# Design review of a nanobody against a DUF5753 protein

The target was a DUF5753 domain-containing protein from Oomycota.

Target sequence: MVHYTLAGRVSSEEYAICDRLLDIMAAILPDCQITKLPSRTDRWPNDAAKLMRLYGFNLPTSSNLVISDVAIWTDTGRLLCSDVDTFSTFVGRNYGVQLDLTEAEVLLYIKANVDELRRQEQQAGDMAT

Starting nanobody, numbered sequentially rather than by an antibody scheme: QVQLQESGGGLVQAGGSLTLSCAVSGLTFSRYAMGWFRQAPGKEREFVAAINSSGLIAYYTDSVKGRFTISRDNAKNTVFLQMNSLKPEDTAVYYCAARPSSRGSGLIREENVDYWGQGTQVTVSS

Computed backbone of the complex, before any changes:
Amino acid sequence: MVHYTLAGRVSSEEYAICDRLLDIMAAILPDCQITKLPSRTDRWPNDAAKLMRLYGFNLPTSSNLVISDVAIWTDTGRLLCSDVDTFSTFVGRNYGVQLDLTEAEVLLYIKANVDELRRQEQQAGDMAT
Amino acid sequence: QVQLQESGGGLVQAGGSLTLSCAVSGLTFSRYAMGWFRQAPGKEREFVAAINSSGLIAYYTDSVKGRFTISRDNAKNTVFLQMNSLKPEDTAVYYCAARPSSRGSGLIREENVDYWGQGTQVTVSS
Repeated sequence: MVHYTLAGRVSSEEYAICDRLLDIMAAILPDCQITKLPSRTDRWPNDAAKLMRLYGFNLPTSSNLVISDVAIWTDTGRLLCSDVDTFSTFVGRNYGVQLDLTEAEVLLYIKANVDELRRQEQQAGDMAT
Repeated sequence: QVQLQESGGGLVQAGGSLTLSCAVSGLTFSRYAMGWFRQAPGKEREFVAAINSSGLIAYYTDSVKGRFTISRDNAKNTVFLQMNSLKPEDTAVYYCAARPSSRGSGLIREENVDYWGQGTQVTVSS
């Protein structure tokens, strides 16, 4: 069983596309688990920094700020990729997956992911009060 | 010197098909997302399709999805646009575009394009 984790800036196109690719990959693989760790745009730099410290992997930075919108790693804590191009190559090479999108579809995926994160944060805030 | 050279344009009747090609030289093709834009007379240039550097993720404007297919051959440094079920509103000059993959997202925005082709005319008659 292999466990894949996707973390990223929830409103980004890269997160939405990687999220879609992961779902397709998981549907093909018999022993695959997916964890998704979306972050709000204002939280992502801090959340990414925590991930880099926790797992000891590096993400692209500029002026000490993470500039990638995603990180994908396995249960060994080893970074698999930090961008759509690298992840698509991995998925395509291993499973023959191809993805055709419209701008409207990407926006719908983004909206769905943002709405779900908002619901999760409201539930957490309600329990904290 | 970077060159993007489109070919395959022409006159075709509505419902017909054309294949556009863009031969690319002077850059490391596998490091670029490639795309097609089009400009109809009196209109702004608009996004049509893009393909990421691996060739595995393609993006389309809503009006062409299902009819147009973008592909690339990294061994030949060529990107293609297969256009089926052509409509008169597809009439435009079609431009090949290249954006570095290091610039991030999958979609190609006009302001992020580093190199443009000269354009090829596609005319779809009713």

All structures and binding outcomes here were computed, and none was measured in an experiment.

## CDR2 and the target strand

The first mutant was Y59N, at a CDR2 position where the binder's tyrosine lay against target Ile17 and Leu101. Predicted binding was weaker than for the starting design, which remained the running best. Asn59 reached only Leu101, while binder Leu107 gained a backbone hydrogen bond to target Glu13. A short polar side chain probably covered this hydrophobic patch less well than an aromatic ring.

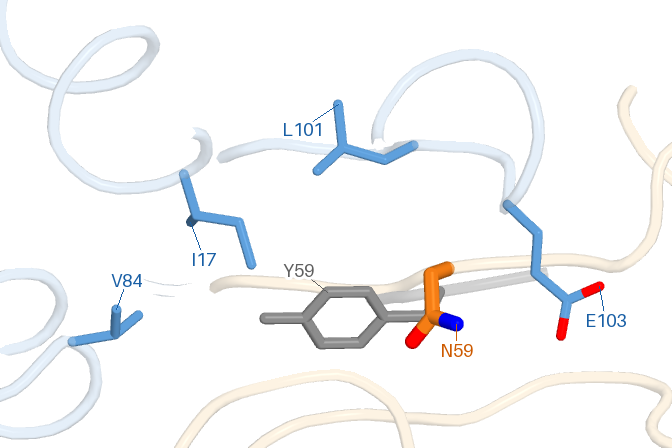
Y59N beside target Ile17, Val84, Leu101 and Glu103, with the old side chain gray, the new one orange and target residues blue. In every panel, a dashed line is a polar contact in that particular model; the description keeps to bonds found in a majority of the models.

G55N added a side chain to a CDR2 glycine that had no stable contact with the target. It weakened predicted binding and was dropped. Asn55 found no partner either, so contacts did not explain the loss; the loop may need a backbone shape that glycine adopts more easily.

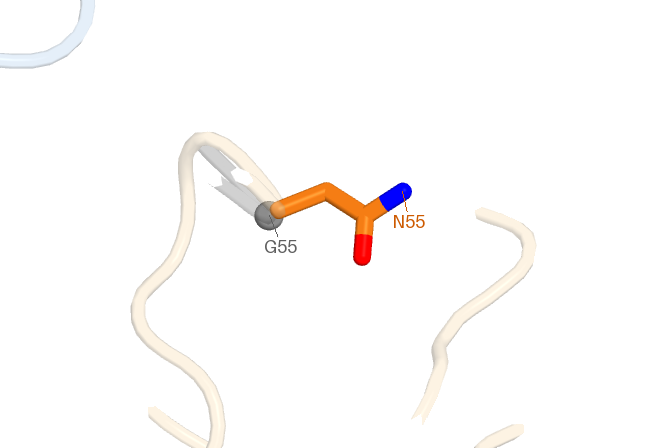
G55N, with no target residue near enough to draw.

A58T changed an alanine whose backbone was hydrogen-bonded to that of Leu99 and Leu101, in a strand of the target. Predicted binding was about the same, and alanine stayed. Thr58 preserved the pairing and added a hydrogen bond to target Asp100, but binder Tyr60 stopped touching that aspartate. The gain and loss may have cancelled.

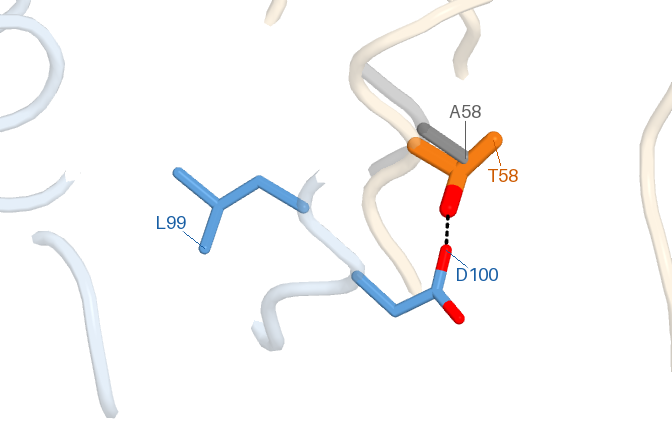
A58T beside target Leu99 and Asp100.

A58K/Y59W/G106D altered the same alanine, the neighboring tyrosine and a CDR3 glycine that grazed target Glu13. The combination had weaker predicted binding and was set aside. It could not be placed reliably on the target, leaving its contacts unknown. Tryptophan may have been too bulky, or the aspartate repelled by Glu13, but no substitution could be singled out.

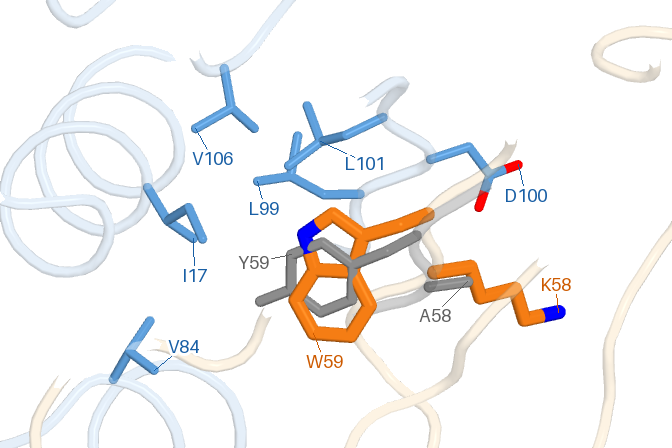
A58K/Y59W with target Ile17, Val84, Leu99, Asp100, Leu101 and Val106.

In I57L/Y59D/R109Y, the outgoing residues were an isoleucine resting on target Ser88, the tyrosine over the hydrophobic patch and a CDR3 arginine salt-bridged to target Glu13. Predicted binding was far weaker, so the starting design stood. The modelled pose was again uncertain. Putting a carboxylate against nonpolar residues and removing a salt bridge were both plausible costs.

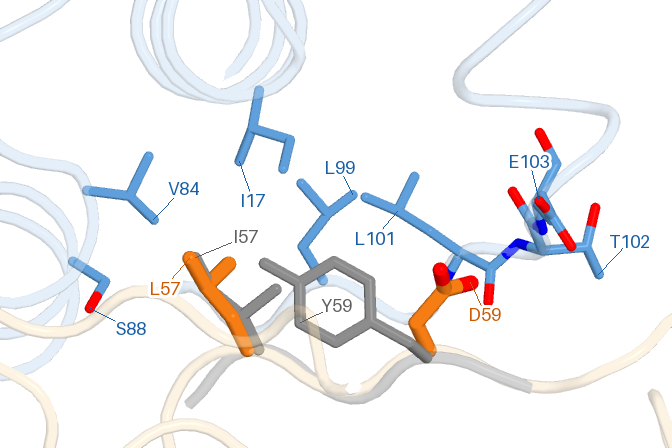
I57L/Y59D laid onto the earlier design's pose, near target Ile17, Ser88, Leu99 and Leu101.

## CDR3 and the acidic helices

S101G removed a CDR3 serine that hydrogen-bonded to target Asp85. This strengthened predicted binding, and the mutant became the running best. Gly101 only brushed Asp85, and binder Tyr59 lost its contact with target Ile17, so the contacts offered no explanation. Glycine may have let the loop settle with less strain.

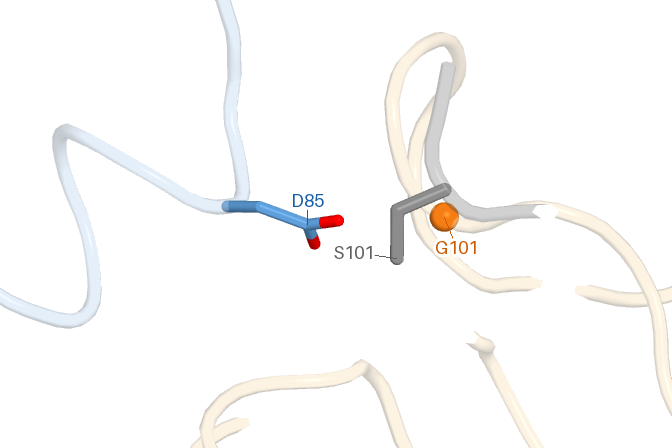
S101G beside target Asp85.

On that background came G104K/L107G/R109K. Binder Gly104 had skimmed target Glu14 and Val84, Leu107 had leaned on target Glu103, and Arg109 had paired with target Glu13. Predicted binding was much weaker, and the set was discarded. Lys104 scarcely reached Glu14, and neither Gly107 nor Lys109 held a contact, although lysine kept the positive charge. Among other shifts, binder Ser53 lost a hydrogen bond to target Asp85. The lost packing and salt bridge may both have contributed.

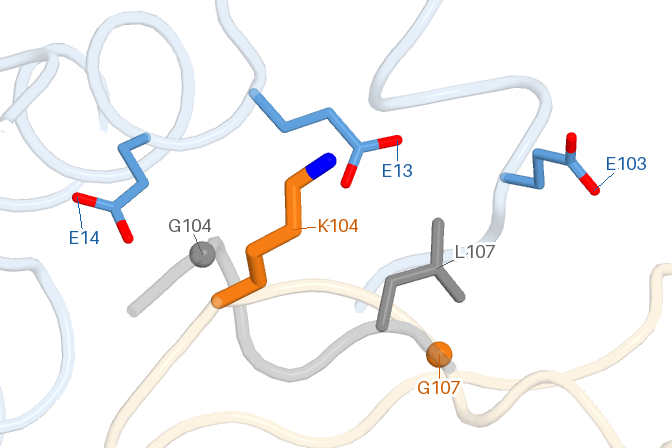
G104K/L107G with target Glu13, Glu14 and Glu103.

## The packing side chains of CDR2

Y59M returned to the binder's tyrosine, which now sat against target Leu101 and Val106. Methionine gave weaker predicted binding and was not kept. It touched both residues and target Thr102 as well, but binder Ile57 came away from target Leu99. Hydrophobicity alone seemed insufficient, perhaps because a flexible chain supported its neighbors less well than a rigid ring.

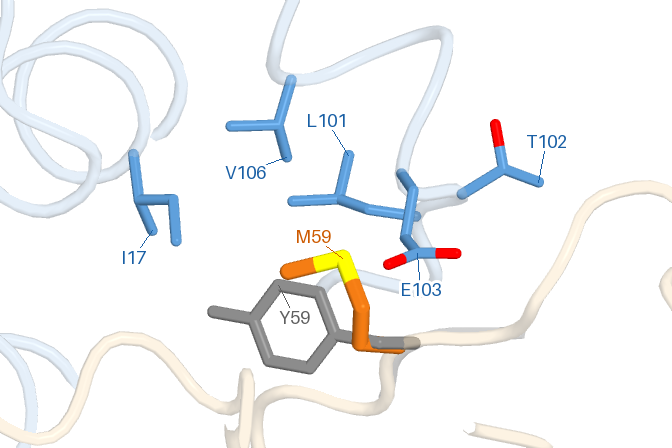
Y59M among target Ile17, Leu101, Thr102, Glu103 and Val106.

Y59H put a different ring in place of that tyrosine on target Leu101 and Val106. Predicted binding became far weaker, leaving S101G as the running best. His59 retained only Leu101, and binder Ile57 again lost target Leu99. Taken with asparagine and methionine, the smaller, more polar histidine suggested that this site preferred the size and shape of tyrosine.

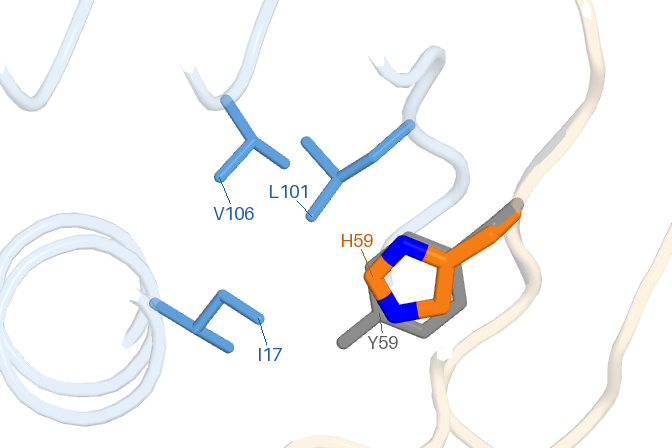
Y59H with target Ile17, Leu101 and Val106.

L56F replaced a CDR2 leucine that touched target Ser88 and Gln98 and paired through its backbone with target Leu99. Predicted binding was far stronger, making L56F/S101G the running best. Phe56 kept the backbone bond and spread across Ser88, Thr89, Gly92 and Arg93 on a target helix, while binder Gly104 gained a backbone hydrogen bond to target Glu14. Because Gly92 has no side chain, it probably left a shallow hollow that suited a flat ring.

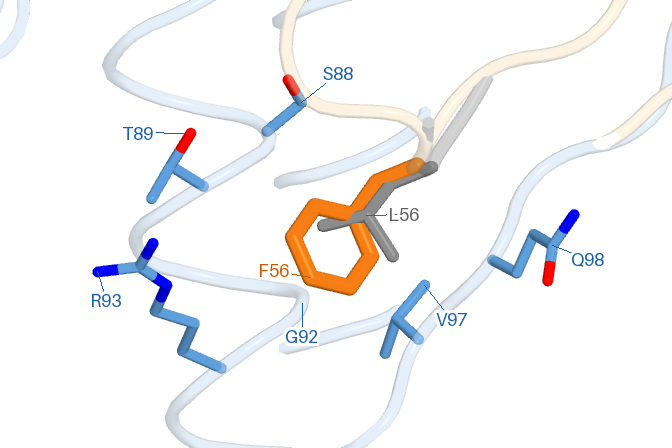
L56F with target Ser88, Thr89, Gly92, Arg93, Val97 and Gln98.

F56N/L107R/R109K exchanged that ring, the leucine on target Glu103 and the arginine then bridging target Glu13 and Glu103. The mutant was predicted to bind more weakly and went no further. Asn56 kept the strand pairing, touched target Gln98 and hydrogen-bonded to the backbone of target Ser88 and Val97, but gave up the ring's broad helix contact. Arg107 formed a salt bridge with Glu103, whereas Lys109 again had no lasting partner. Binder Asn52 and Ser54 also lost hydrogen bonds. The new polar contacts apparently could not offset the combined losses.

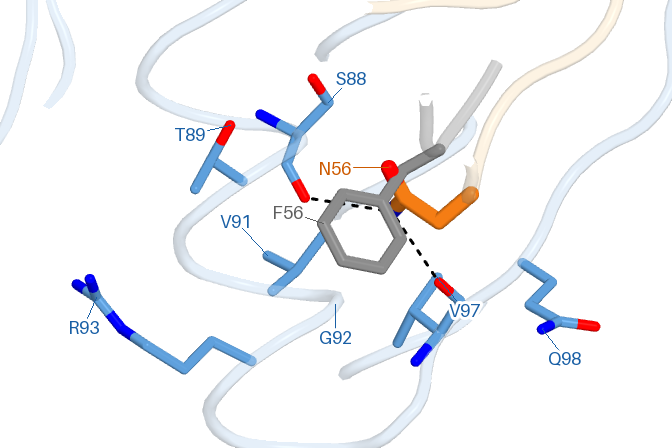
F56N with target Ser88, Thr89, Val91, Gly92, Arg93, Val97 and Gln98.

## CDR1

R31S shortened a CDR1 arginine that made no persistent contact with the target. Predicted binding was essentially unchanged, and the running best kept arginine. Ser31 also stayed clear of the target, which probably explained the tolerance. Elsewhere, binder Tyr60 gained a backbone bond with target Glu103, to no evident benefit.

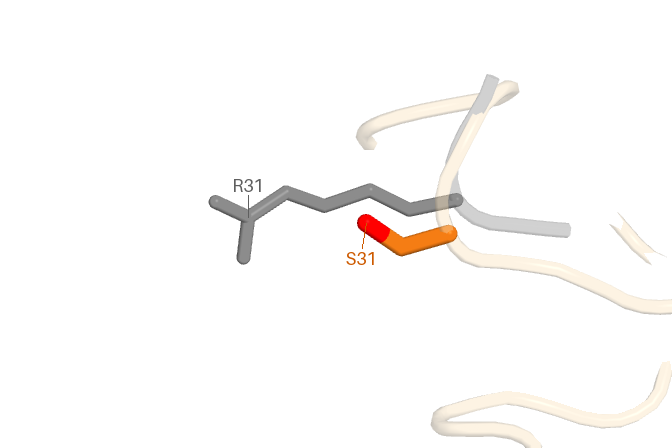
R31S, with no target residue close enough to show.

## Polar contacts in CDR2 and CDR3

S105D changed a CDR3 serine that lay against target Glu13 and hydrogen-bonded to it. Far weaker predicted binding ruled the substitution out. Asp105 still touched Glu13, but the hydrogen bond had given way to two negative charges in close quarters, making repulsion the likely cause. Binder Ser53, Tyr59 and Leu107 also lost their contacts with target Asp85, Val106 and Glu103, respectively.

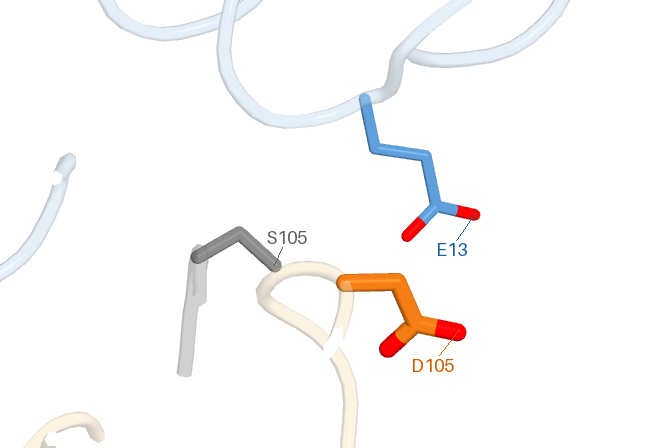
S105D beside target Glu13, with the old binder laid onto the new pose.

S54N/A58K/R99N involved a serine hydrogen-bonded to target Ser88, the alanine paired with the target strand and a CDR3 arginine with no regular target partner. Together they gave stronger predicted binding, and all three entered the running best. Asn54 bonded to target Ser88, Thr89 and the backbone of Asp85. Lys58 maintained the strand pairing and lay against target Asp100, while binder Asn99 made no stable contact. The wider hydrogen-bond network and a positive side chain near an aspartate could each have helped, but none of these substitutions was tested alone.

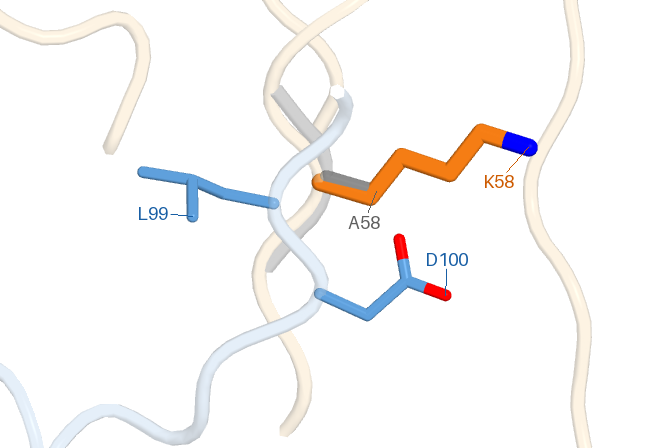
A58K beside target Leu99 and Asp100.

R109S changed only the arginine that formed the salt bridge with target Glu13. Predicted binding weakened sharply, so Arg109 was retained. Ser109 no longer engaged the target, and binder Ile57 and Arg103 lost their packing against target Leu99 and Ile67, respectively. The long, charged arginine probably anchored CDR3, and its removal may also have hurt the earlier combinations carrying tyrosine or lysine here.

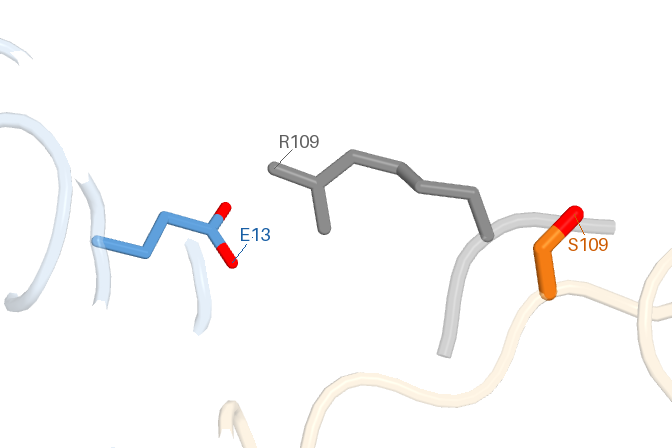
R109S beside target Glu13.

S102T added a methyl group to a CDR3 serine in glancing contact with target Asp83 and Asp85. It made little difference to predicted binding and was not carried forward. Thr102 only grazed Asp83, consistent with a conservative substitution at the edge of the interface.

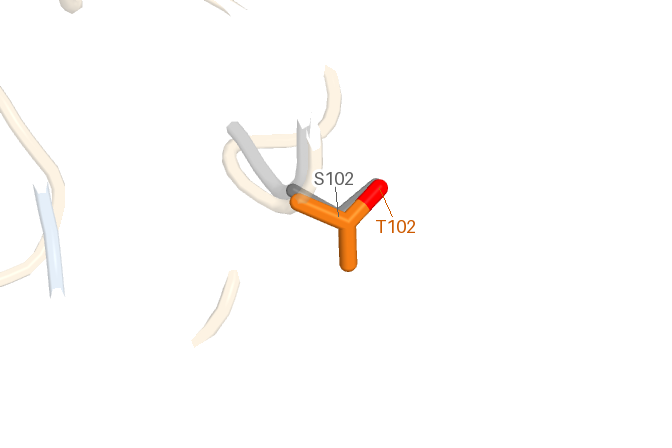
S102T, with no target residue near enough to draw.

## Nonpolar contacts in CDR2 and CDR3

F56H/I57G/L107S replaced the phenylalanine on the target helix, an isoleucine nestled against target Leu21, Ser88 and Leu99, and a leucine that now only brushed target Glu13 and Glu103. Predicted binding was far weaker, and the running best held. No dependable pose emerged from which to read new contacts. The loss of adjacent hydrophobic side chains in CDR2 was a likely cause, though a contribution from L107S could not be excluded.

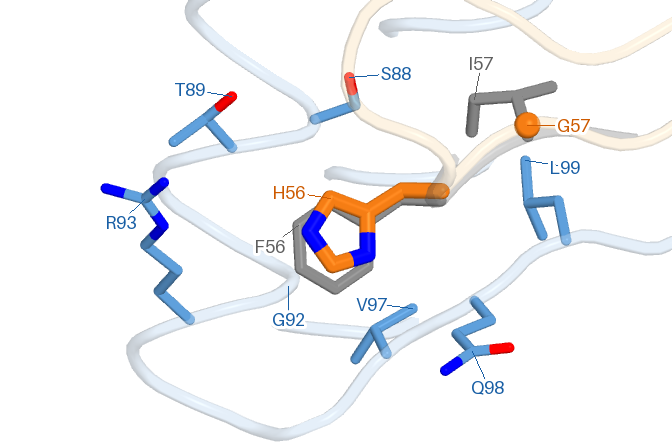
F56H/I57G laid onto the earlier design's pose, near target Ser88, Thr89, Gly92, Arg93, Gln98 and Leu99.

## What the target wants from a binder

The best design overall was S54N/L56F/A58K/R99N/S101G, with a confidently modelled interface and far stronger predicted binding than the start.

Final sequence: QVQLQESGGGLVQAGGSLTLSCAVSGLTFSRYAMGWFRQAPGKEREFVAAINSNGFIKYYTDSVKGRFTISRDNAKNTVFLQMNSLKPEDTAVYYCAANPGSRGSGLIREENVDYWGQGTQVTVSS

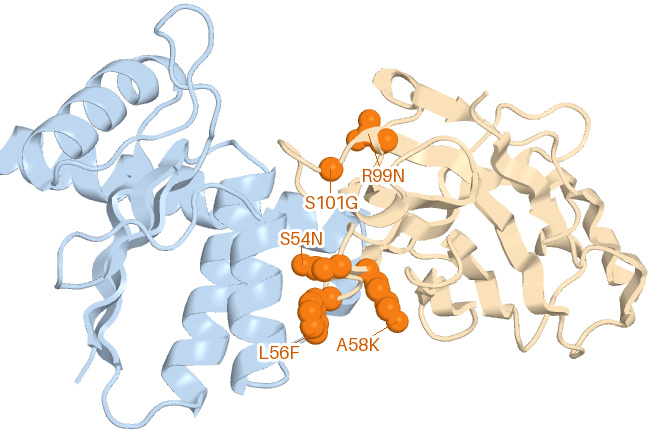
The final complex, with the target pale blue, the binder pale orange and side chains that differ from the start as orange spheres.

The predictions favored a binder whose backbone at positions 56, 58 and 60 paired with the target from Leu99 to Glu103. Along that stretch, they preferred phenylalanine at 56 over the helix around target Gly92, and tyrosine at 59 against target Ile17, Leu101 and Val106. Binder Ile57 supplied further hydrophobic packing, though it was never varied alone, and position 58 accepted alanine, threonine or lysine.

Polar contacts surrounded this core in the favored design. Binder Asn52, Ser53 and Asn54 hydrogen-bonded to the helix bearing target Asp85, Ser88 and Thr89, while framework Asp62 and Lys65 engaged target Thr102 and Glu105. In CDR3, the predictions favored glycine at 101, with a neutral serine at 105 and arginine at 109 facing target Glu13.

They argued against replacing binder Tyr59 or Arg109, putting asparagine at 55, placing a negative charge beside target Glu13, or stripping several hydrophobic side chains at once. An extra hydrogen bond did not by itself ensure stronger predicted binding; the largest gain came from laying an aromatic ring along the target helix.